Client: My target is the bacterial addiction module toxin RelE: MKSRQLAELFAQLADGESLGMPISRPMPVVEHGVHELRVKDRTGQYRIFYFTKKADAILIFHFFKKKTQETPKQEIETAKNRLKEML

The starting minibinder is: MKKKKSKTKPKIIEPIKDKDKSIIIIDLKGLSPDEFEDIVLSFGKFLTSSKNKKLEMDVFFKKKGKIGAYLIIRSKKPLKELLKKVRKILKQ

A model of the two together, with the target as the first chain:
């Protein structure tokens, strides 16, 4: 299933559409408007945090490799700090 | 049928130093969807390696139907070192 390319997904978001499970899910523990995108290729499974509440942009601000089912607390804290630096 | 890469290359814009960080902005405008994905994933994977954990990456994707995407790399590394690594990933 799926084969939608990353550029197509972000173009959809830029047009005001939302992405849903299973490819994207909300991550309000980081901040309201933050979501986690699932990305997979031959080298592994990755997660991307993106933020939709900027008026003029979708901000992609955190990228990490999936090692466990749950998002590690360290990744959440890193994401919070990075987003705070960017507003 | 077209099978060639876009003739537009990612362009490095205004490599600068801001406070104690080197900043490189890469303009991704005009890239095909495949090229955009390849570059974003290549830099994402680069950042997850243990040697580069202190590097930060942001991608801004403009809304309102404008095709504009910028990849921003920030690092405490000296700008010249950072540029060398970035150009290698971009194959420039």
């Amino acid at each position: 299933m799926k084969s939608r390319q990353l550029a197509e997904l972000f173009a959809q978001l830029a047009d005001g559409e939302s992405l849903g499970m299973p490819i994207s899910r909300p991550m309000p523990v980081v901040e309201h408007g933050v979501h986690e995108l699932r990305v997979k290729d031959r080298t592994g499974q990755y997660r991307i945090f993106y933020f939709t509440k900027k008026a003029d942009a979708i901000l992609i601000f955190h990228f990490f490799k999936k090692k466990t089912q749950e998002t590690p607390k360290q990744e959440i804290e890193t994401a919070k700090n990075r987003l705070k630096e960017m507003l | 049928m077209k099978k060639k890469k876009s003739k537009t290359k990612p362009k490095i814009i205004e490599p600068i130093k801001d406070k104690d960080k080197s900043i490189i902005i890469i303009d991704l405008k005009g890239l095909s969807p495949d090229e955009f994905e390849d570059i974003v994933l290549s830099f994402g994977k680069f950042l997850t390696s243990s040697k580069n954990k202190k590097l930060e990456m942001d991608v801004f994707f403009k809304k309102k139907g404008k095709i504009g995407a910028y990849l921003i790399i920030r690092s405490k590394k000296p700008l010249k070192e950072l540029l060398k690594k970035v150009r290698k990933i971009l194959k420039q």

Where do they meet?

Consultant: The binder's first helix lies against target L6, A7, V39, Y46, F63 and F64, with binder K45 forming a salt bridge to target D41. Its third strand pairs, backbone to backbone, with target I58 and I60. All structures and binding outcomes here are computed, not measured.

Client: In the first step, is binding stronger or weaker with L41H?

Consultant: Far weaker, by prediction. Binder L41, on the helix, rests against target V39 and F63, and the variant has no reliable placement. Polar histidine probably suits that greasy patch poorly.

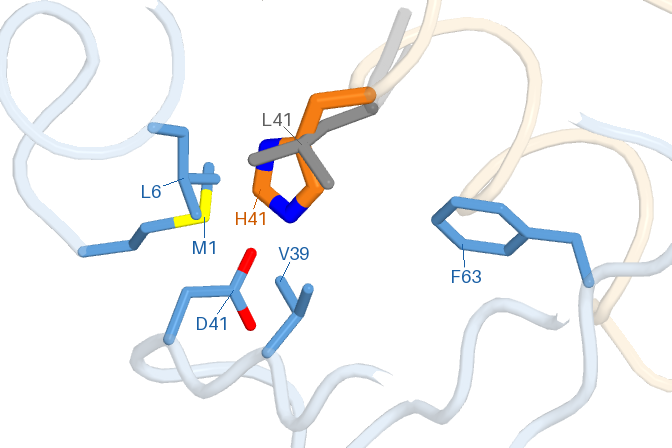
L41H near target V39 and F63, with the old side chain gray, the new one orange and target residues blue. Only one of the repeated predictions is pictured each time, with dashes for its possible hydrogen bonds; a bond that most other predictions lack is treated as absent in the text.

Client: What would you anticipate from E37L?

Consultant: A predicted decline. E37, on the binder's helix, touches target Q5 and L6 and hydrogen-bonds to the L6 backbone. Leucine's side chain cannot make that bond, which may contribute to the variant's uncertain docking.

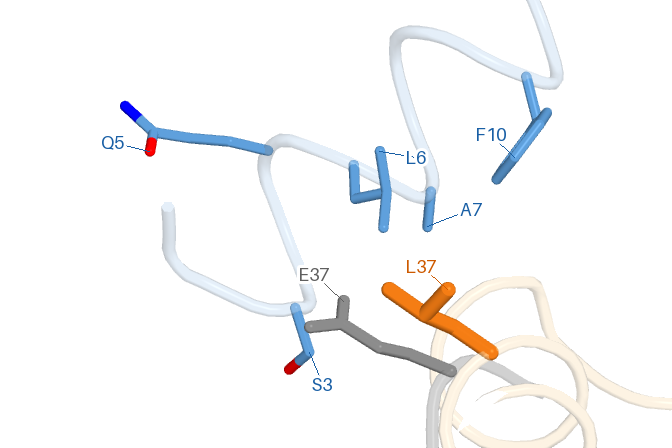
E37L beside target Q5 and L6.

Client: Would F60E make a poorer binder?

Consultant: No, it is predicted to be about as good, so the incumbent stays. On the binder's strand, glutamate keeps phenylalanine's contact with target L59 and adds A57, while binder E56 and R74 lose their contacts with target R82. The ring seems dispensable.

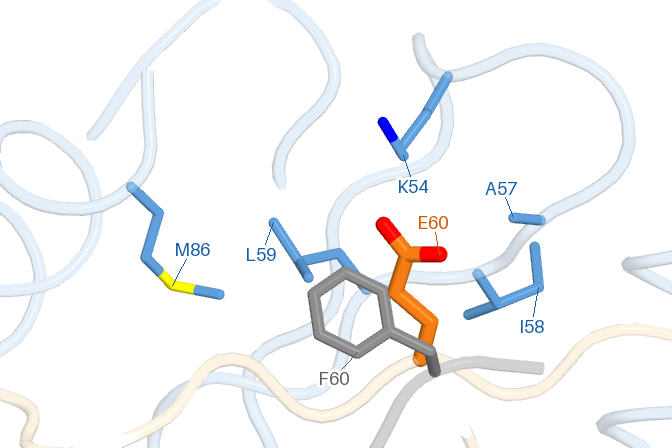
F60E with target A57 and L59.

Client: Stronger or weaker with F61A?

Consultant: Weaker, in the model, with no dependable pose. Binder F61 pairs with the backbone of target I58 and sets its ring against F10 and A14. Alanine presumably leaves that space unfilled.

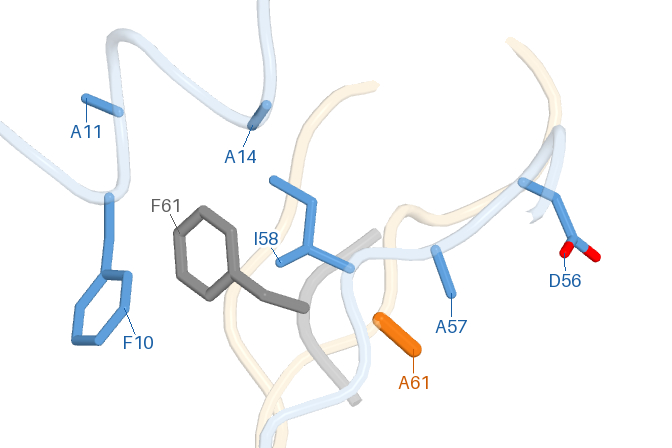
F61A facing target F10, A14 and I58.

Client: And if I try F61W?

Consultant: Expect a decline, and an uncertain placement. Tryptophan may be too bulky for the space phenylalanine occupies beside target F10 and A14.

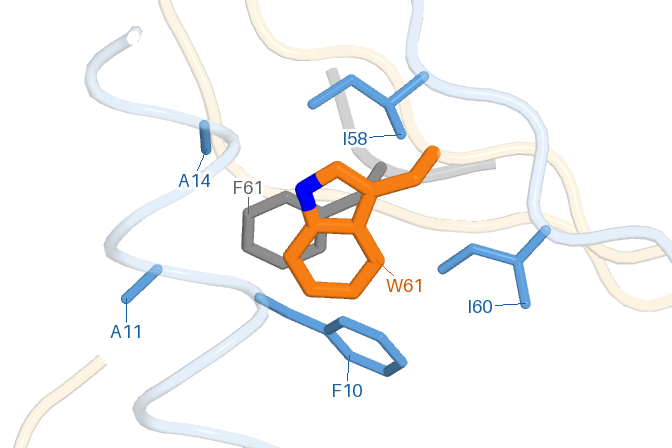
F61W near target F10 and A14.

Client: Suppose M57S is present. Does binding suffer?

Consultant: Yes, it is predicted to, and the complex is no longer well defined. M57, on the binder's strand, hydrogen-bonds to target R82 through its backbone. Serine could do likewise, so that contact doesn't explain the loss.

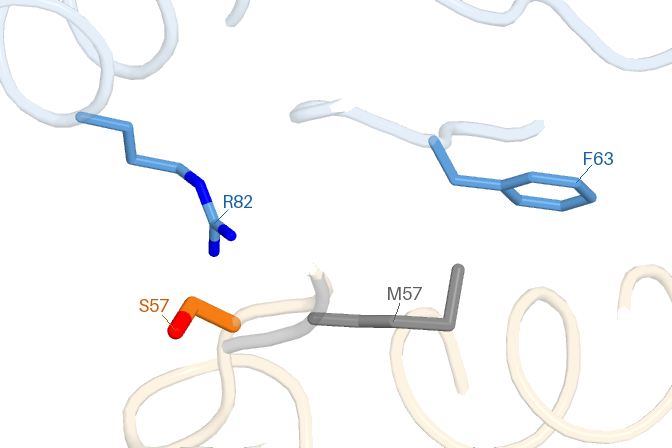
M57S, laid onto the earlier design's pose, near target F63 and R82.

Client: Which word fits M57F, stronger or weaker?

Consultant: Weaker, as computed, again without a settled pose. Since both a small polar residue and a rigid aromatic one fall short, methionine's flexible, nonpolar chain may matter.

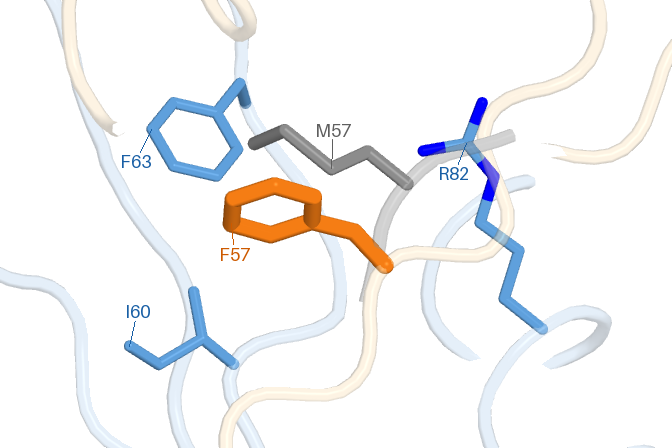
M57F among target I60, F63 and R82.

Client: What outcome do you expect for L41M?

Consultant: A predicted improvement, and this variant becomes the incumbent. Leucine touches target V39 and F63, whereas methionine keeps V39 and trades F63 for L6 and Y46. It plausibly reaches farther across the patch while remaining, unlike histidine, hydrophobic.

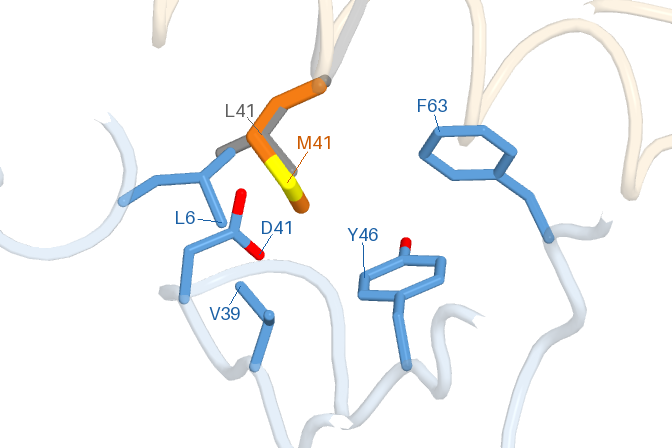
L41M with target L6, V39, Y46 and F63.

Client: Would adding T48D leave a poorer binder?

Consultant: Yes, in the prediction. In the incumbent's helix, T48 lies against target Y46 and F64. Aspartate keeps F64 and hydrogen-bonds to the backbone of target K65, but loses Y46 and approaches target E75. Binder E56 also loses its packing against target R82. Charge repulsion and lost packing may outweigh the new bond.

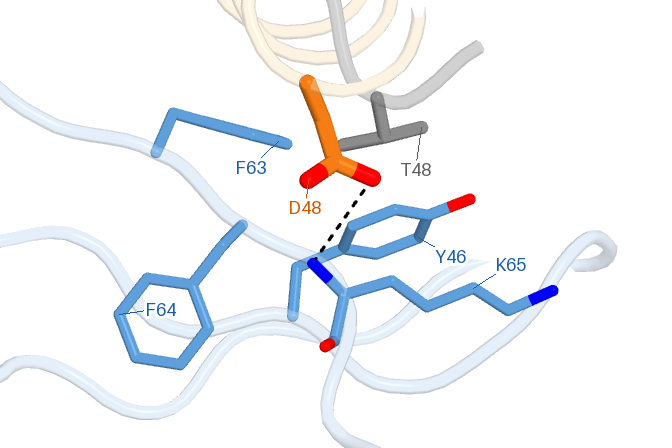
T48D near target Y46, F64 and K65.

Client: Is the F61I variant stronger or weaker?

Consultant: Stronger, by prediction, so the substitution joins L41M in the incumbent. Isoleucine preserves the backbone pairing with target I58 and the contact with F10, exchanging A14 for I60. Its branched shape favors strands and may fit this space more neatly.

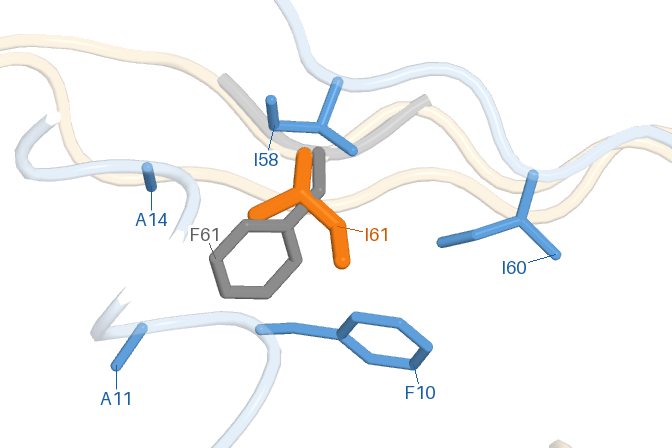
F61I among target F10, A14, I58 and I60.

Client: What should I anticipate from F60Y?

Consultant: Essentially no change in modelled binding, and it is not kept. Either ring lies against target K54 and L59, and the hydroxyl finds no new partner.

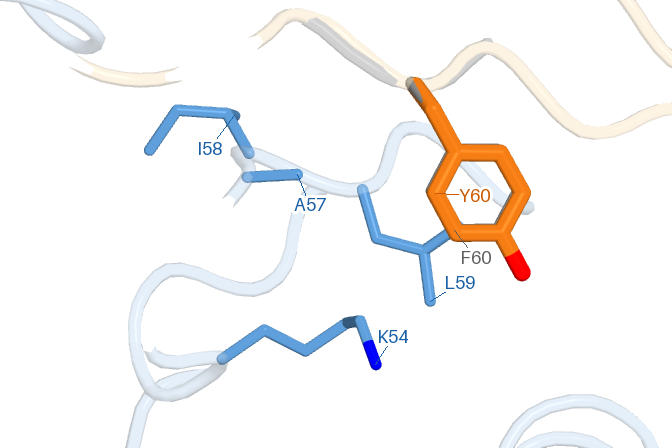
F60Y beside target K54 and L59.

Client: Suppose the next step is V40L. Is the binder poorer?

Consultant: No, it is predicted to be better, and V40L is carried forward. On the binder's helix, valine touches target L6, while leucine reaches target I60. The extra length probably fills hydrophobic space toward the target's strand.

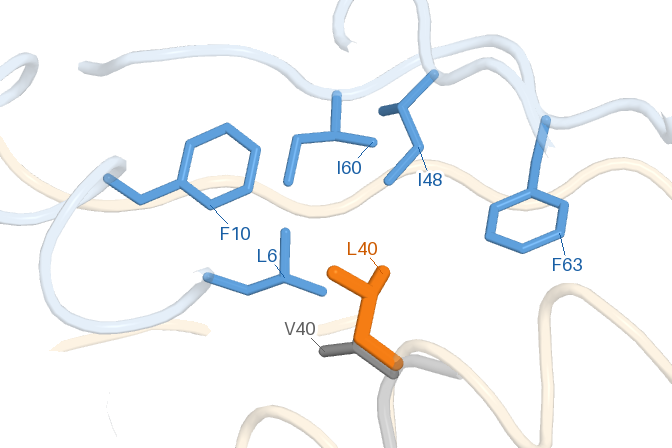
V40L with target L6 and I60.

Client: Stronger or weaker with I61W?

Consultant: Far weaker, as modelled. Tryptophan retains isoleucine's contact with target F10 and backbone bond to I58, and binder E37 even gains a hydrogen bond to the backbone of target Q5. The contacts don't explain the drop, though excess bulk would fit both tryptophan results.

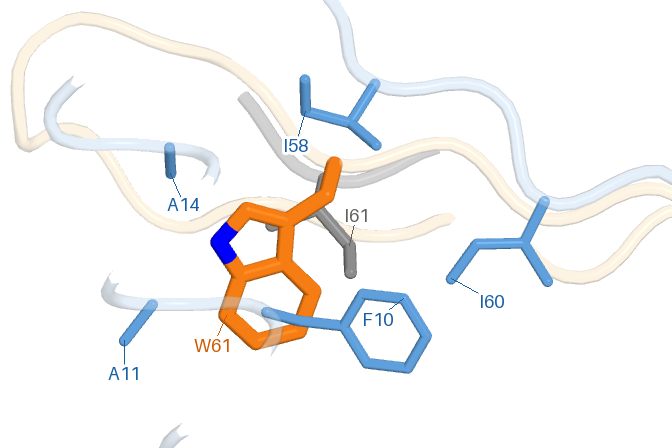
I61W facing target F10 and I58.

Client: If I try E37K, what follows?

Consultant: A computed decline. The incumbent's glutamate touches target L6, and lysine touches S3 and A7 as well. Binder P33 now meets target A7, while binder F36 shifts from A7 to target F10. More contacts need not help: taken with E37L, this suggests a preference for glutamate's acidic group.

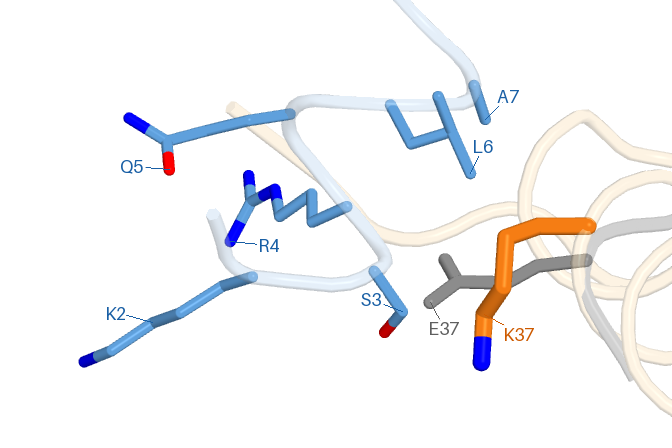
E37K near target S3, L6 and A7.

Client: Would L40E make binding poorer?

Consultant: Yes, far poorer in the prediction, with no trustworthy pose. Binder L40 sits against target I60, and burying a charge in such nonpolar surroundings is likely costly.

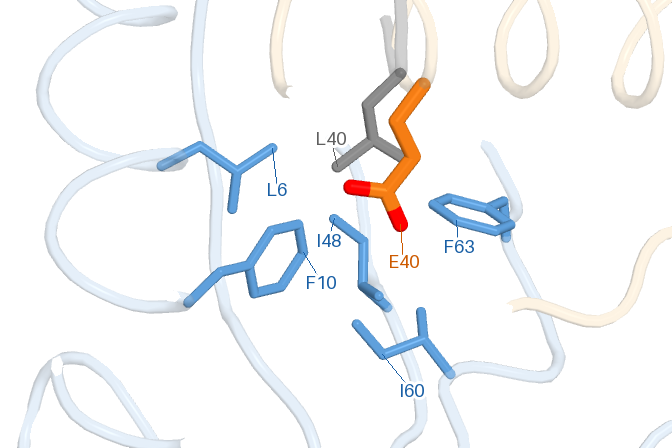
L40E among target L6, I48 and I60.

Client: And L47Y, stronger or weaker?

Consultant: Stronger, by prediction, giving a new incumbent. L47, on the binder's helix, has no lasting contact with the target. Tyrosine lies against target H62 and F63 and hydrogen-bonds to H62, apparently putting an unused position to work.

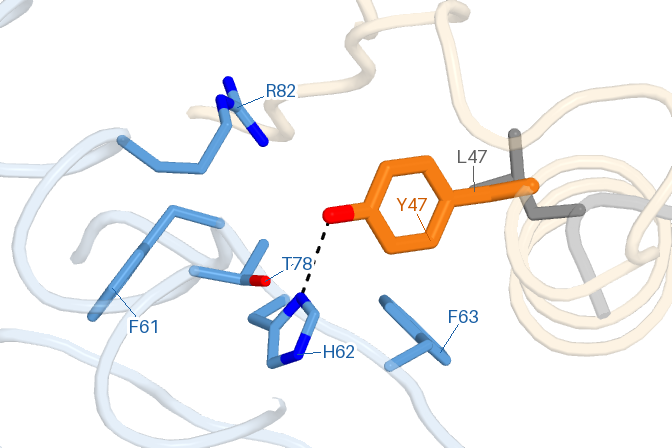
L47Y beside target H62 and F63.

Client: Which design is best overall?

Consultant: The one carrying V40L+L41M+L47Y+F61I. Its predicted binding is far better than the start's, and its interface is confidently modelled: MKKKKSKTKPKIIEPIKDKDKSIIIIDLKGLSPDEFEDILMSFGKFYTSSKNKKLEMDVFIKKKGKIGAYLIIRSKKPLKELLKKVRKILKQ

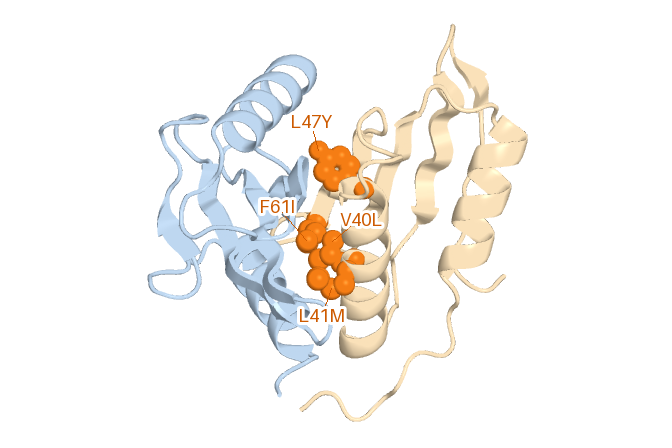
The whole final complex, with the target pale blue, the binder pale orange and side chains that differ from the start as orange spheres.

Client: So what does this target want from a binder?

Consultant: The predictions favor a helix with a hydrophobic face alongside a paired strand. On the binder's helix, they prefer leucine at 40 against target L6 and I60, methionine at 41 against L6, V39 and Y46, and tyrosine at 47 against H62 and F63. Glutamate is favored at 37, where it hydrogen-bonds to the target's L6 backbone.

On the binder's strand, V59 and I61 pair with target I60 and I58. The predictions favor isoleucine at 61 and methionine at 57, while 60 tolerates phenylalanine, tyrosine or glutamate. The salt bridges from binder K45 and D58 to target D41 and R82 persist, as do the hydrogen bonds from binder K63, though no step tests them.

The predictions argue against charge at binder position 40, histidine at 41, aspartate at 48, leucine or lysine at 37, serine or phenylalanine at 57, and a side chain as small as alanine or as large as tryptophan at 61.